# Varying a nanobody against a plant exonuclease domain protein

The target is a 3'-5' exonuclease domain-containing protein from a flowering plant (Mesangiospermae), and the sequence used here may be just one domain of it.

Target sequence: MFRQPSSTSSNVSSKYNVQFSGVVIETTVTNKGSTAEDWVIEIRTLHNGRRIILGLDCEWRCPDKWGYLNKVATLQLCVDNKCLIIQMVYMDYFPQSLKDFLNDPNVTCVGVEVNDDVSRIRNEYGLSCSSTADIRELASRSYSLDAIFMYKPKPGLKDLALLVAGLDMEKPRYVVKSDWQAAVLDHEQIRYACIDAYASHRIGRKLLGLGN

Starting nanobody: EVQLLESGGGLVQPGGSLRLSCAASGFTLSDYSMSWVRQAPGKGPEWVSGIIAKRSLIYYARSVKGRFTISRDNSKNTLYLQMNSLRAEDTAVYYCARGDEPLGGIPPPGDLPYRGQGTLVTVSS

Co-folded model of the target and the binder:
Amino acid sequence: MFRQPSSTSSNVSSKYNVQFSGVVIETTVTNKGSTAEDWVIEIRTLHNGRRIILGLDCEWRCPDKWGYLNKVATLQLCVDNKCLIIQMVYMDYFPQSLKDFLNDPNVTCVGVEVNDDVSRIRNEYGLSCSSTADIRELASRSYSLDAIFMYKPKPGLKDLALLVAGLDMEKPRYVVKSDWQAAVLDHEQIRYACIDAYASHRIGRKLLGLGN
Amino acid sequence: EVQLLESGGGLVQPGGSLRLSCAASGFTLSDYSMSWVRQAPGKGPEWVSGIIAKRSLIYYARSVKGRFTISRDNSKNTLYLQMNSLRAEDTAVYYCARGDEPLGGIPPPGDLPYRGQGTLVTVSS
Repeated sequence: MFRQPSSTSSNVSSKYNVQFSGVVIETTVTNKGSTAEDWVIEIRTLHNGRRIILGLDCEWRCPDKWGYLNKVATLQLCVDNKCLIIQMVYMDYFPQSLKDFLNDPNVTCVGVEVNDDVSRIRNEYGLSCSSTADIRELASRSYSLDAIFMYKPKPGLKDLALLVAGLDMEKPRYVVKSDWQAAVLDHEQIRYACIDAYASHRIGRKLLGLGN
Repeated sequence: EVQLLESGGGLVQPGGSLRLSCAASGFTLSDYSMSWVRQAPGKGPEWVSGIIAKRSLIYYARSVKGRFTISRDNSKNTLYLQMNSLRAEDTAVYYCARGDEPLGGIPPPGDLPYRGQGTLVTVSS
């Protein structure tokens, strides 16, 4: 059942269709451990023991004061055209199936500076990832990024998505700086978070498929 | 059947110019990201320039920016590389390459599933 995000206070899990770059990304937004568990089971079933490249990204509420860092508010996970957005602060529990999934050596978490995100969810929520790959680092092994982006010392996800996967991402500043700890995420937040995780997955799949 | 046929290479003196052509068949050129890759004798492949199909964005390697111009003529299904101010280090076999999927990215130079046979450019005084 698919529906638009709403302002009702009782909406704790929802499915959305995010259209991006000619594909539809089935996106689940949840604060329930049972929903996260169902998503993980579905992914494992579809991959039937094969290696999983997991796009991983995080968002948090902007701090009120310089030097303070709010806890990670959302965790985004993407495999193929399926995305899970977990509202971390409001989760009833973190299921063992999710913990096992992130800690599975056959699941590689990918993203730009993904180890920073992994460290945060470990320290703040006790979730560990056993296998990670930074997609900027992977791209630098396969491309001459200094030559291509010679006026950018650190090309970002938007730059890499276009070069490696042909994905044209929008990163509107008002969404980037929006309240990610809101009880109900709006459709622009859901779209943004989904696309970032999807792009990370697509780049990682491409670059890790080349490596060997 | 996808085919890419490079032409326009040859012997040229330093400071000279050449225009390479890549005639594409079996696909619509504007649907794919396209690139030029070169391989000098005894060296690995080196990316030179590319056009991302989405938004038609153009990238150049630092070593060629300002001297080389990539372009395409969609009515002729042909990709071009205009090479000006040629240097001895530009001596290489030049390959035209296509991305592996419509509206995808540019493949890295070490993994080109769709490329032509190449055209030799020799820059020698």

The site combines helices and loops, mainly around target residues 142–150, 162–168 and 202–206. It offers nonpolar surface at Tyr143, Ile148, Leu162 and Leu163, and charges at Asp146, Asp168, Arg202 and Lys206. Numbering is sequential along each chain, with no antibody scheme applied.

Every structure and binding effect described here is predicted by computer, not measured. Each round mutates the working design, the best so far, and is compared with it.

## Round 1: R55T, G104R and G105K

What happens if CDR2 gives up an arginine and two CDR3 glycines become positively charged?

Result: Predicted affinity decreases sharply. The variant has no reliable pose. Binder Arg55 originally forms a salt bridge with target Asp168, which threonine cannot make. The glycines lie beside target Ala165 and Gly166, where long side chains may not fit.

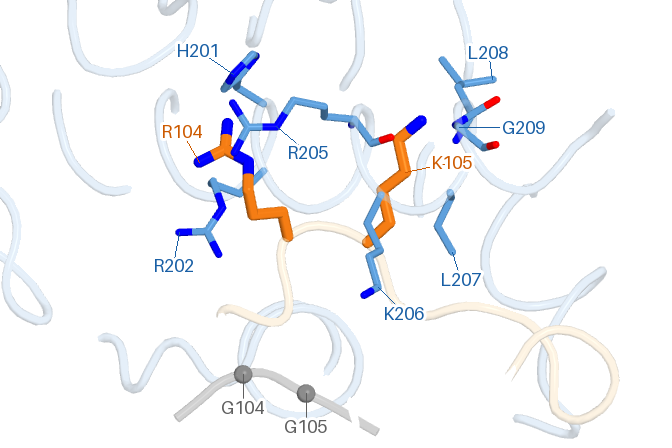
G104R and G105K overlaid on the earlier pose near target Arg202, Arg205 and Lys206, with old side chains gray, new ones orange and target residues blue. The close-ups each come from a single predicted structure, whose polar contacts are dashed; a bond that most other predictions lack is treated as absent in the text.

## Round 2: Y59D and G105R

How does the binder take an acid at 59 and an arginine at 105?

Result: There is a large decrease in predicted affinity, and no convincing complex forms. Aspartate is probably a poor substitute for binder Tyr59 against the hydrophobic target residues Ile148 and Phe149. Arginine may also crowd target residues 162–166, which Gly105 skims.

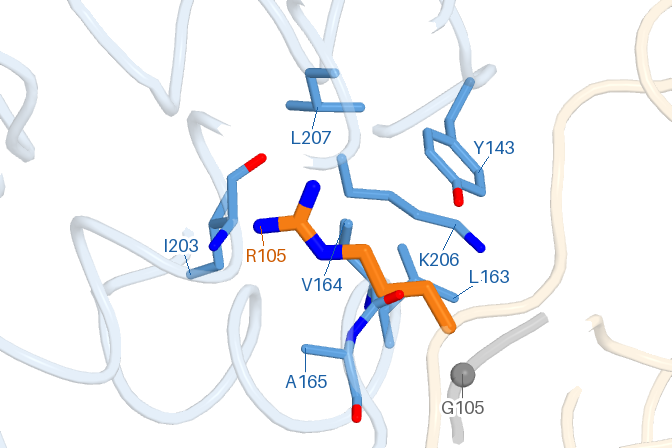
G105R overlaid on the earlier pose, near target Tyr143, Leu163 and Lys206.

## Round 3: P108L and D111H

What do leucine and histidine do further along CDR3?

Result: Predicted affinity increases, and both mutations enter the working design. Binder Leu108 keeps proline's contact with target Tyr143 and trades Ser142 and Leu210 for Lys206. His111 has no lasting contact, whereas Asp111 rested on target Leu210.

Target Lys206 loses its salt bridge with binder Asp100 but gains a hydrogen bond to the backbone of binder Ile106, while binder Pro109 settles on target Tyr143. The benefit may come from this reseating of the loop.

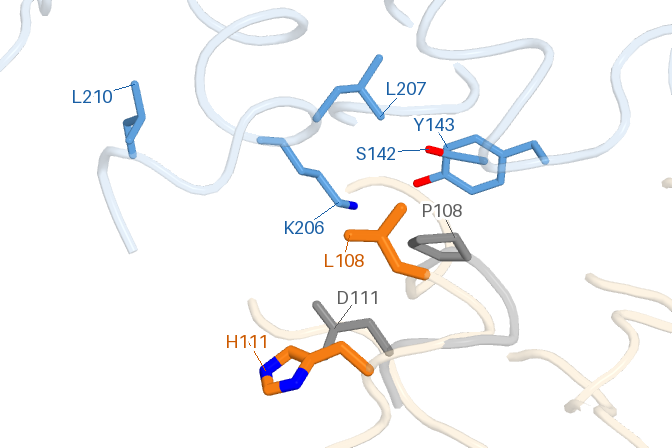
P108L and D111H with target Ser142, Tyr143, Lys206 and Leu210.

## Round 4: I52L and P109V

Do two modest hydrophobic swaps matter?

Result: Predicted affinity is essentially unchanged, so neither is kept. Binder Leu52 holds target Leu162 but lets go of Leu163, and Val109 loses proline's contact with target Tyr143. Gains and losses elsewhere may cancel: target Lys206, for example, switches from the binder's Ile106 backbone back to Asp100.

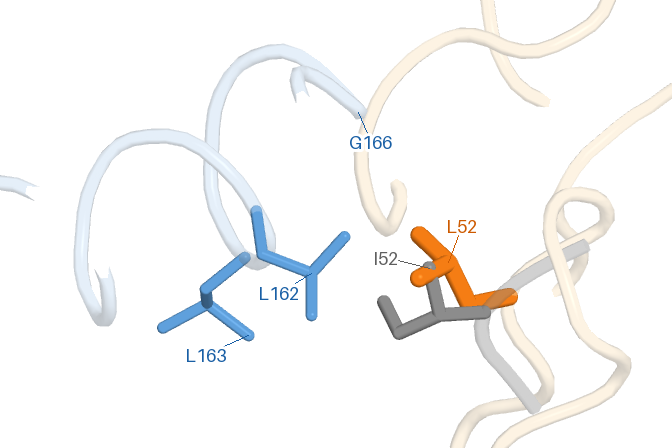
I52L beside target Leu162, Leu163 and Gly166.

## Round 5: Y59M and I106Y

What if position 59 loses a ring and 106 gains one?

Result: The pair decreases predicted affinity. Binder Met59 retains target Phe149 but loses Ile148. Tyr106 preserves isoleucine's backbone hydrogen bonds and its contact with target Leu163, yet no longer packs against target Tyr143. Poorer hydrophobic fit at either position could be responsible.

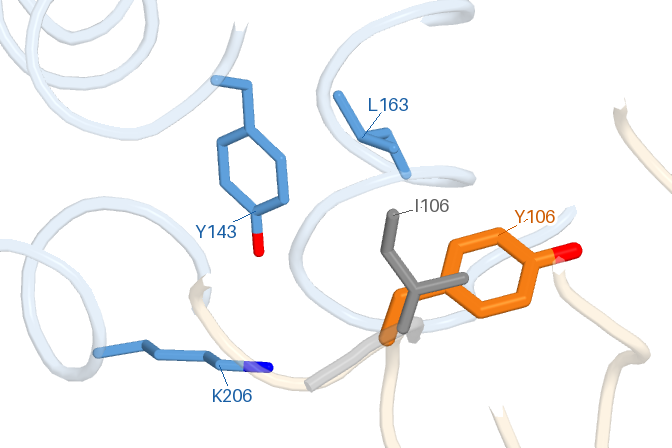
I106Y among target Tyr143, Leu163 and Lys206.

## Round 6: L103Y and G105V

How do larger, uncharged side chains fare at 103 and 105?

Result: Predicted affinity decreases steeply, and the binder cannot be placed with confidence. Binder Leu103 and Gly105 only brush the target around Ala165 and Gly166. Light contact need not mean spare room, though, and branched valine may push the loop away.

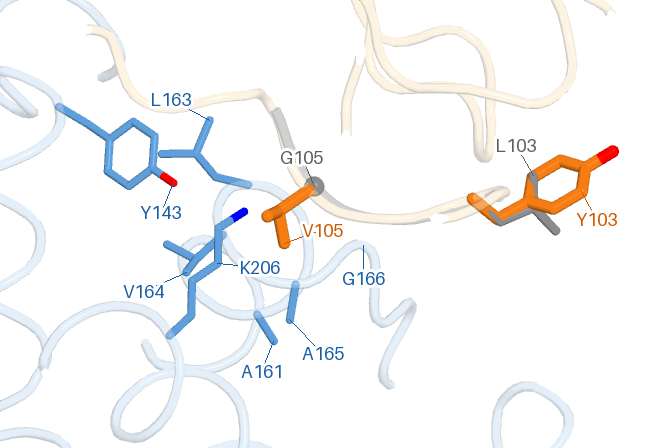
L103Y and G105V overlaid on the earlier pose, near target Leu163, Ala165 and Gly166.

## Round 7: R55Y and Y59F

What comes of tyrosine at 55 and phenylalanine at 59?

Result: A decrease in predicted affinity follows. Binder Tyr55 touches and hydrogen-bonds to target Asp168, but arginine's salt bridge is gone. Phe59 keeps target Ile148 and loses Phe149. The missing charge pair is a plausible cost, though the mutations cannot be separated.

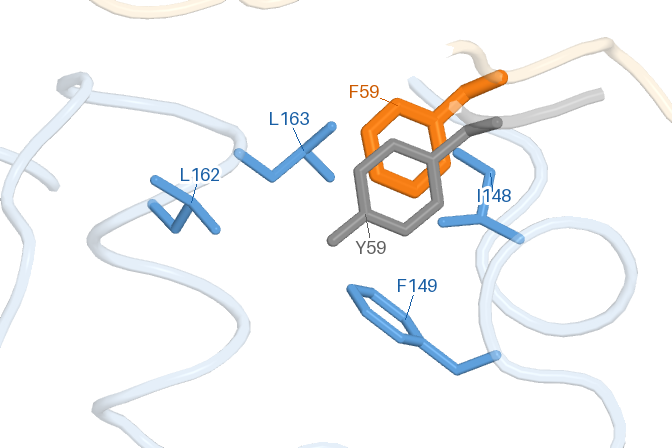
Y59F with target Ile148, Phe149, Leu162 and Leu163.

## Round 8: Y59M and G105L

How does methionine at 59 do alongside leucine at 105?

Result: Predicted affinity decreases greatly, with no dependable pose. Y59M was part of a milder loss in round 5, so suspicion falls on Leu105, which adds bulk where glycine lies along target residues 162–166.

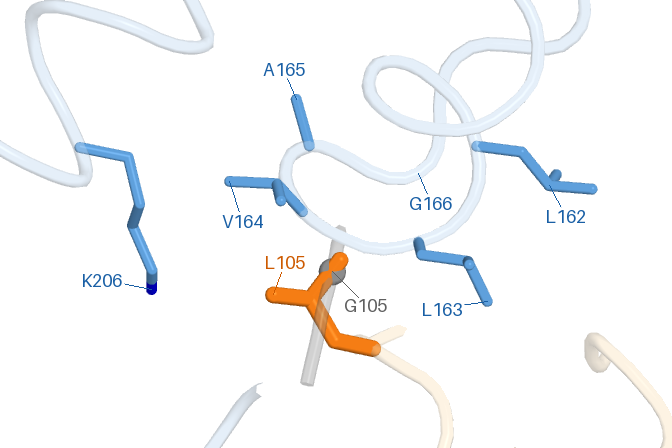
G105L beside target residues 162–166 and Lys206.

## Round 9: I52Y and P109Y

What does a new tyrosine in each of CDR2 and CDR3 bring?

Result: Together they decrease predicted affinity. Binder Tyr52 contacts target Leu162 without reaching Leu163 as isoleucine does. Tyr109 gives up proline's place on target Tyr143 and only grazes Arg141 and Ser142. The larger rings seem to fit these surfaces less well.

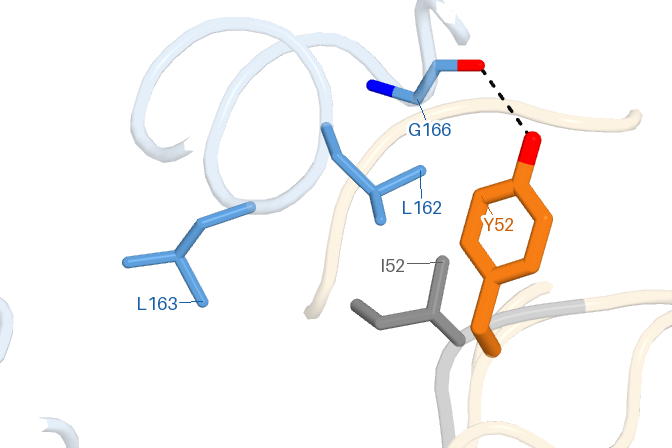
I52Y near target Leu162, Leu163 and Gly166.

## Round 10: G104H, G105S and L108I

What if the glycines turn polar and Leu108 becomes its isomer?

Result: The decrease in predicted affinity is large, and no trustworthy pose emerges. Isoleucine might disturb Leu108's packing against target Tyr143 and Lys206. Alternatively, the loop may need backbone angles that glycine adopts easily, making even a small serine costly.

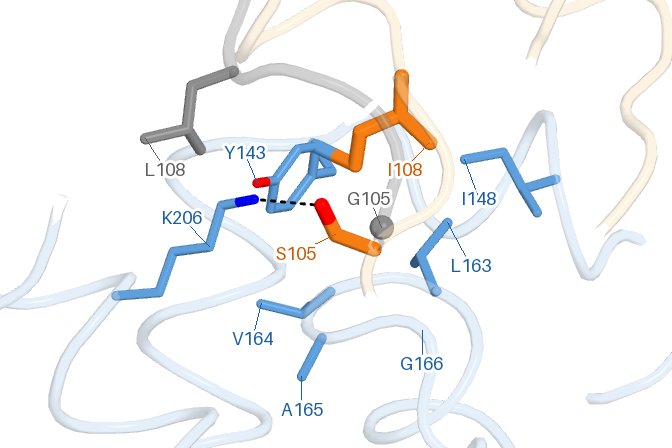
G105S and L108I with target Tyr143, Leu163 and Lys206.

## Round 11: I52Y and P107N

How does tyrosine at 52 combine with asparagine at 107?

Result: Predicted affinity decreases markedly, leaving the binder's position uncertain. I52Y still allowed a defined complex in round 9, which points toward P107N or the combination. Binder Pro107 hardly meets target Tyr143, so its value may lie in stiffening the loop.

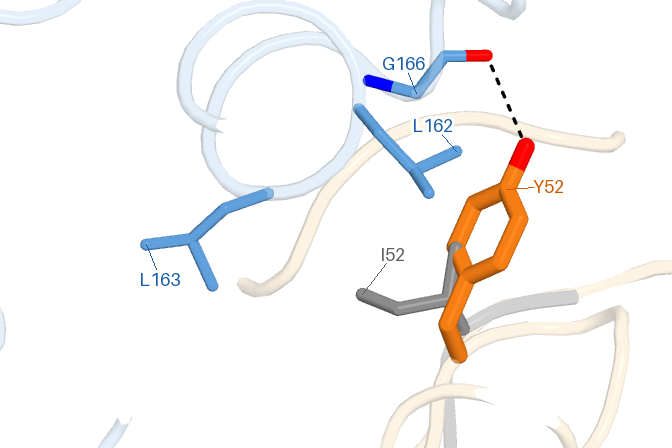
I52Y alongside target Leu162, Leu163 and Gly166.

## Round 12: I52L, I106L and L108Q

What happens when two isoleucines become leucines and 108 becomes glutamine?

Result: This combination increases predicted affinity and becomes the working design. Binder Leu52 again touches target Leu162 but not Leu163. Like isoleucine, Leu106 packs against target Tyr143 and Leu163 and hydrogen-bonds to both through its backbone, though the bond to Lys206 goes.

Gln108 stays on target Tyr143, reaches Leu207, and adds hydrogen bonds to Ser142 and the Lys206 backbone, which a leucine side chain cannot make. Binder Lys54 also gains a hydrogen bond to the backbone of target Gly166. No single mutation can claim the credit.

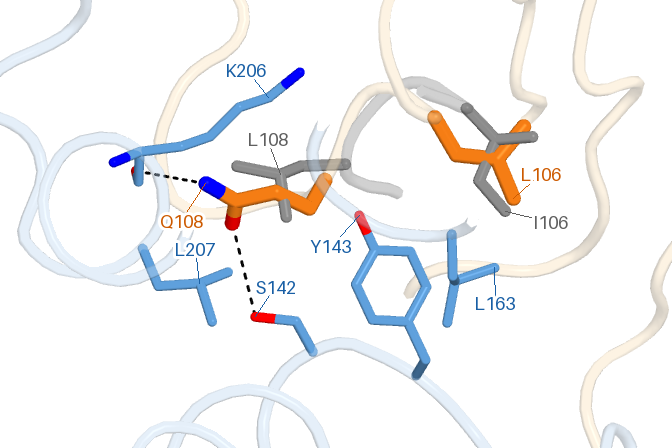
I106L and L108Q among target Ser142, Tyr143, Leu163, Lys206 and Leu207.

## Round 13: R55K and Q108V

What is the effect of lysine at 55 and valine at 108?

Result: Predicted affinity holds about level, and the working design stays. Binder Lys55 preserves the salt bridge to target Asp168. Val108 exchanges glutamine's contacts for packing against target Lys206 and Leu210, suggesting that the hydrogen bonds at 108 are dispensable.

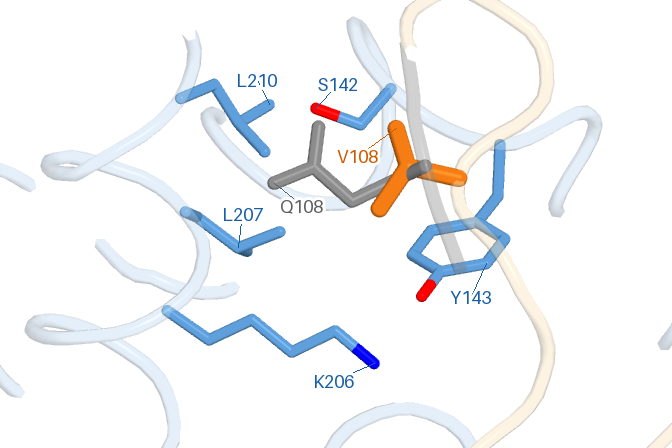
Q108V with target Ser142, Tyr143, Lys206 and Leu210.

## Round 14: Q108P and H111D

What if 108 and 111 return to their starting residues?

Result: Predicted affinity increases, so both mutations are carried forward. Binder Pro108 drops glutamine's hydrogen bonds and rests on target Lys206, while Asp111, like histidine, makes only glancing contact. Binder Asp100 regains its salt bridge to target Lys206, and Pro109 meets target Ser142.

Rigidity and an extra negative charge near the lysine may help. This undoes round 3, so the preference at these positions apparently depends on the rest of the binder.

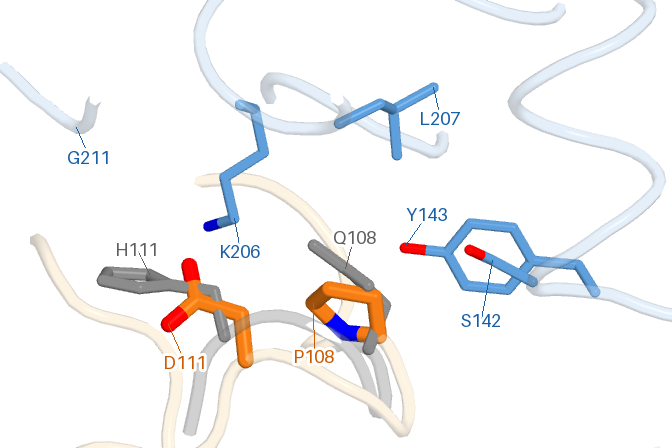
Q108P and H111D near target Ser142, Tyr143, Lys206 and Gly211.

## Round 15: K54R and G105W

How do arginine at 54 and tryptophan at 105 fare?

Result: Predicted affinity decreases heavily, and no credible complex is found. Arginine could disturb Lys54's hydrogen bond to target Gly166. The likelier problem is tryptophan's bulk where Gly105 runs along the target.

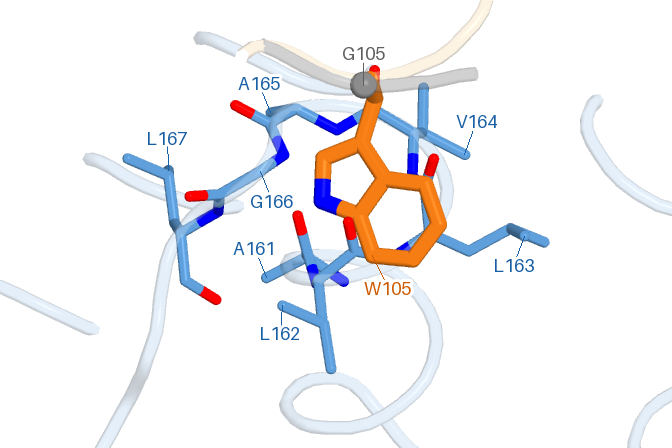
G105W overlaid on the earlier pose, beside target residues 161–167.

## Round 16: K54G and D111E

What follows from removing the side chain at 54 and lengthening the acid at 111?

Result: A large decrease in predicted affinity. Binder Gly54 loses lysine's packing and hydrogen bond at target Gly166. Glu111 reaches target Leu210, and Pro108 shifts from target Lys206 to Tyr143. Binder Arg62 and Lys65 also lose hydrogen bonds, so the disturbance appears to spread into the framework.

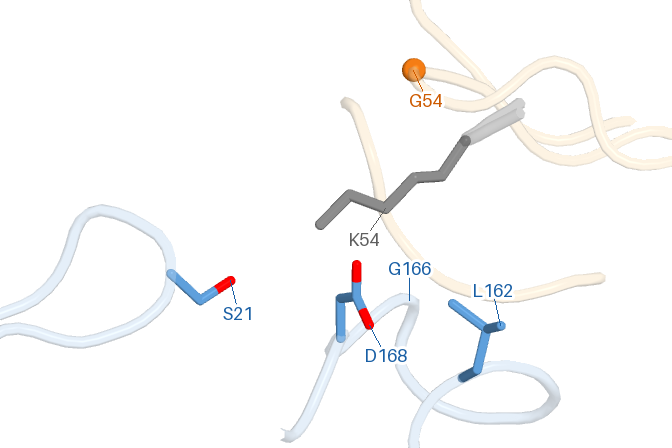
K54G with target Ser21, Leu162, Gly166 and Asp168.

## Round 17: E101W and P107I

What do bulkier hydrophobic residues do at 101 and 107?

Result: They decrease predicted affinity sharply and leave no reliable pose. Tryptophan cannot replace the salt bridge between binder Glu101 and target Arg202. Losing Pro107 may also loosen the loop, as suspected in round 11.

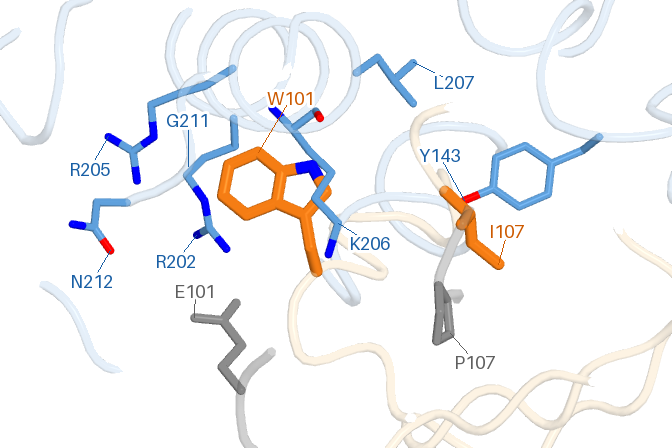
E101W and P107I overlaid on the earlier pose, near target Tyr143, Arg202 and Lys206.

## Round 18: G104S, G105N and P108A

How does CDR3 respond to three fairly small replacements?

Result: Predicted affinity decreases by a wide margin, and the binder has no clear placement. Alanine removes the proline ring that rests on target Lys206. Several other residues are tolerated at 108, however, so the lost glycines beside target Ala165 and Gly166 are the stronger suspects.

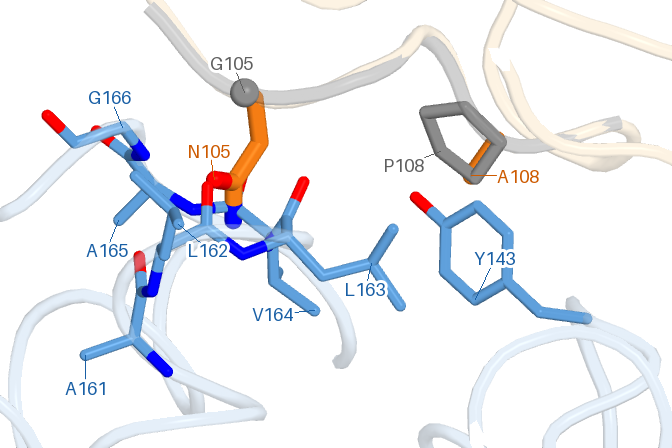
G105N and P108A with target Tyr143 and residues 161–166.

## The final design

The best design overall comes from round 14: EVQLLESGGGLVQPGGSLRLSCAASGFTLSDYSMSWVRQAPGKGPEWVSGILAKRSLIYYARSVKGRFTISRDNSKNTLYLQMNSLRAEDTAVYYCARGDEPLGGLPPPGDLPYRGQGTLVTVSS

It differs from the start only by I52L and I106L, yet its predicted affinity is far higher. The contacts do not clearly explain so large a gain, and the modelled interface is only moderately confident.

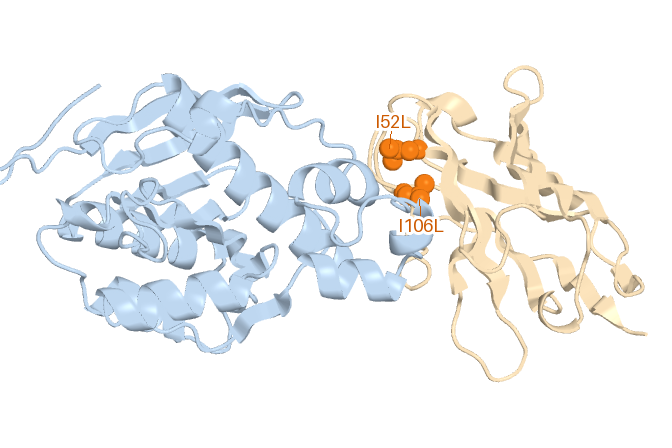
The whole final complex, with the target pale blue, the binder pale orange and side chains that differ from the start as orange spheres.

## What this target wants from a binder

The predictions favor a hydrophobic center. Binder Leu106 packs against target Tyr143 and Leu163 while its backbone hydrogen-bonds to both. Nearby, binder Leu52 covers target Leu162, and the aromatic Trp47 and Tyr59 meet target Ile148.

Around that center, they favor complementary charges: binder Asp100 and Glu101 facing target Lys206 and Arg202, arginine or lysine at 55 facing target Asp168, and binder Arg62 facing target Asp146. Binder Lys54 and Lys65 add hydrogen bonds to the target backbone.

In CDR3, the predictions favor keeping Gly104, Gly105 and Pro107. Every variant that changes one has far lower predicted affinity, although none is mutated alone. Position 108 is more permissive, with proline in the best combination. The changes to avoid appear to be any side chain at 104 or 105, tyrosine at 52, 106 or 109, and loss of the charged side chains at 54, 55 or 101.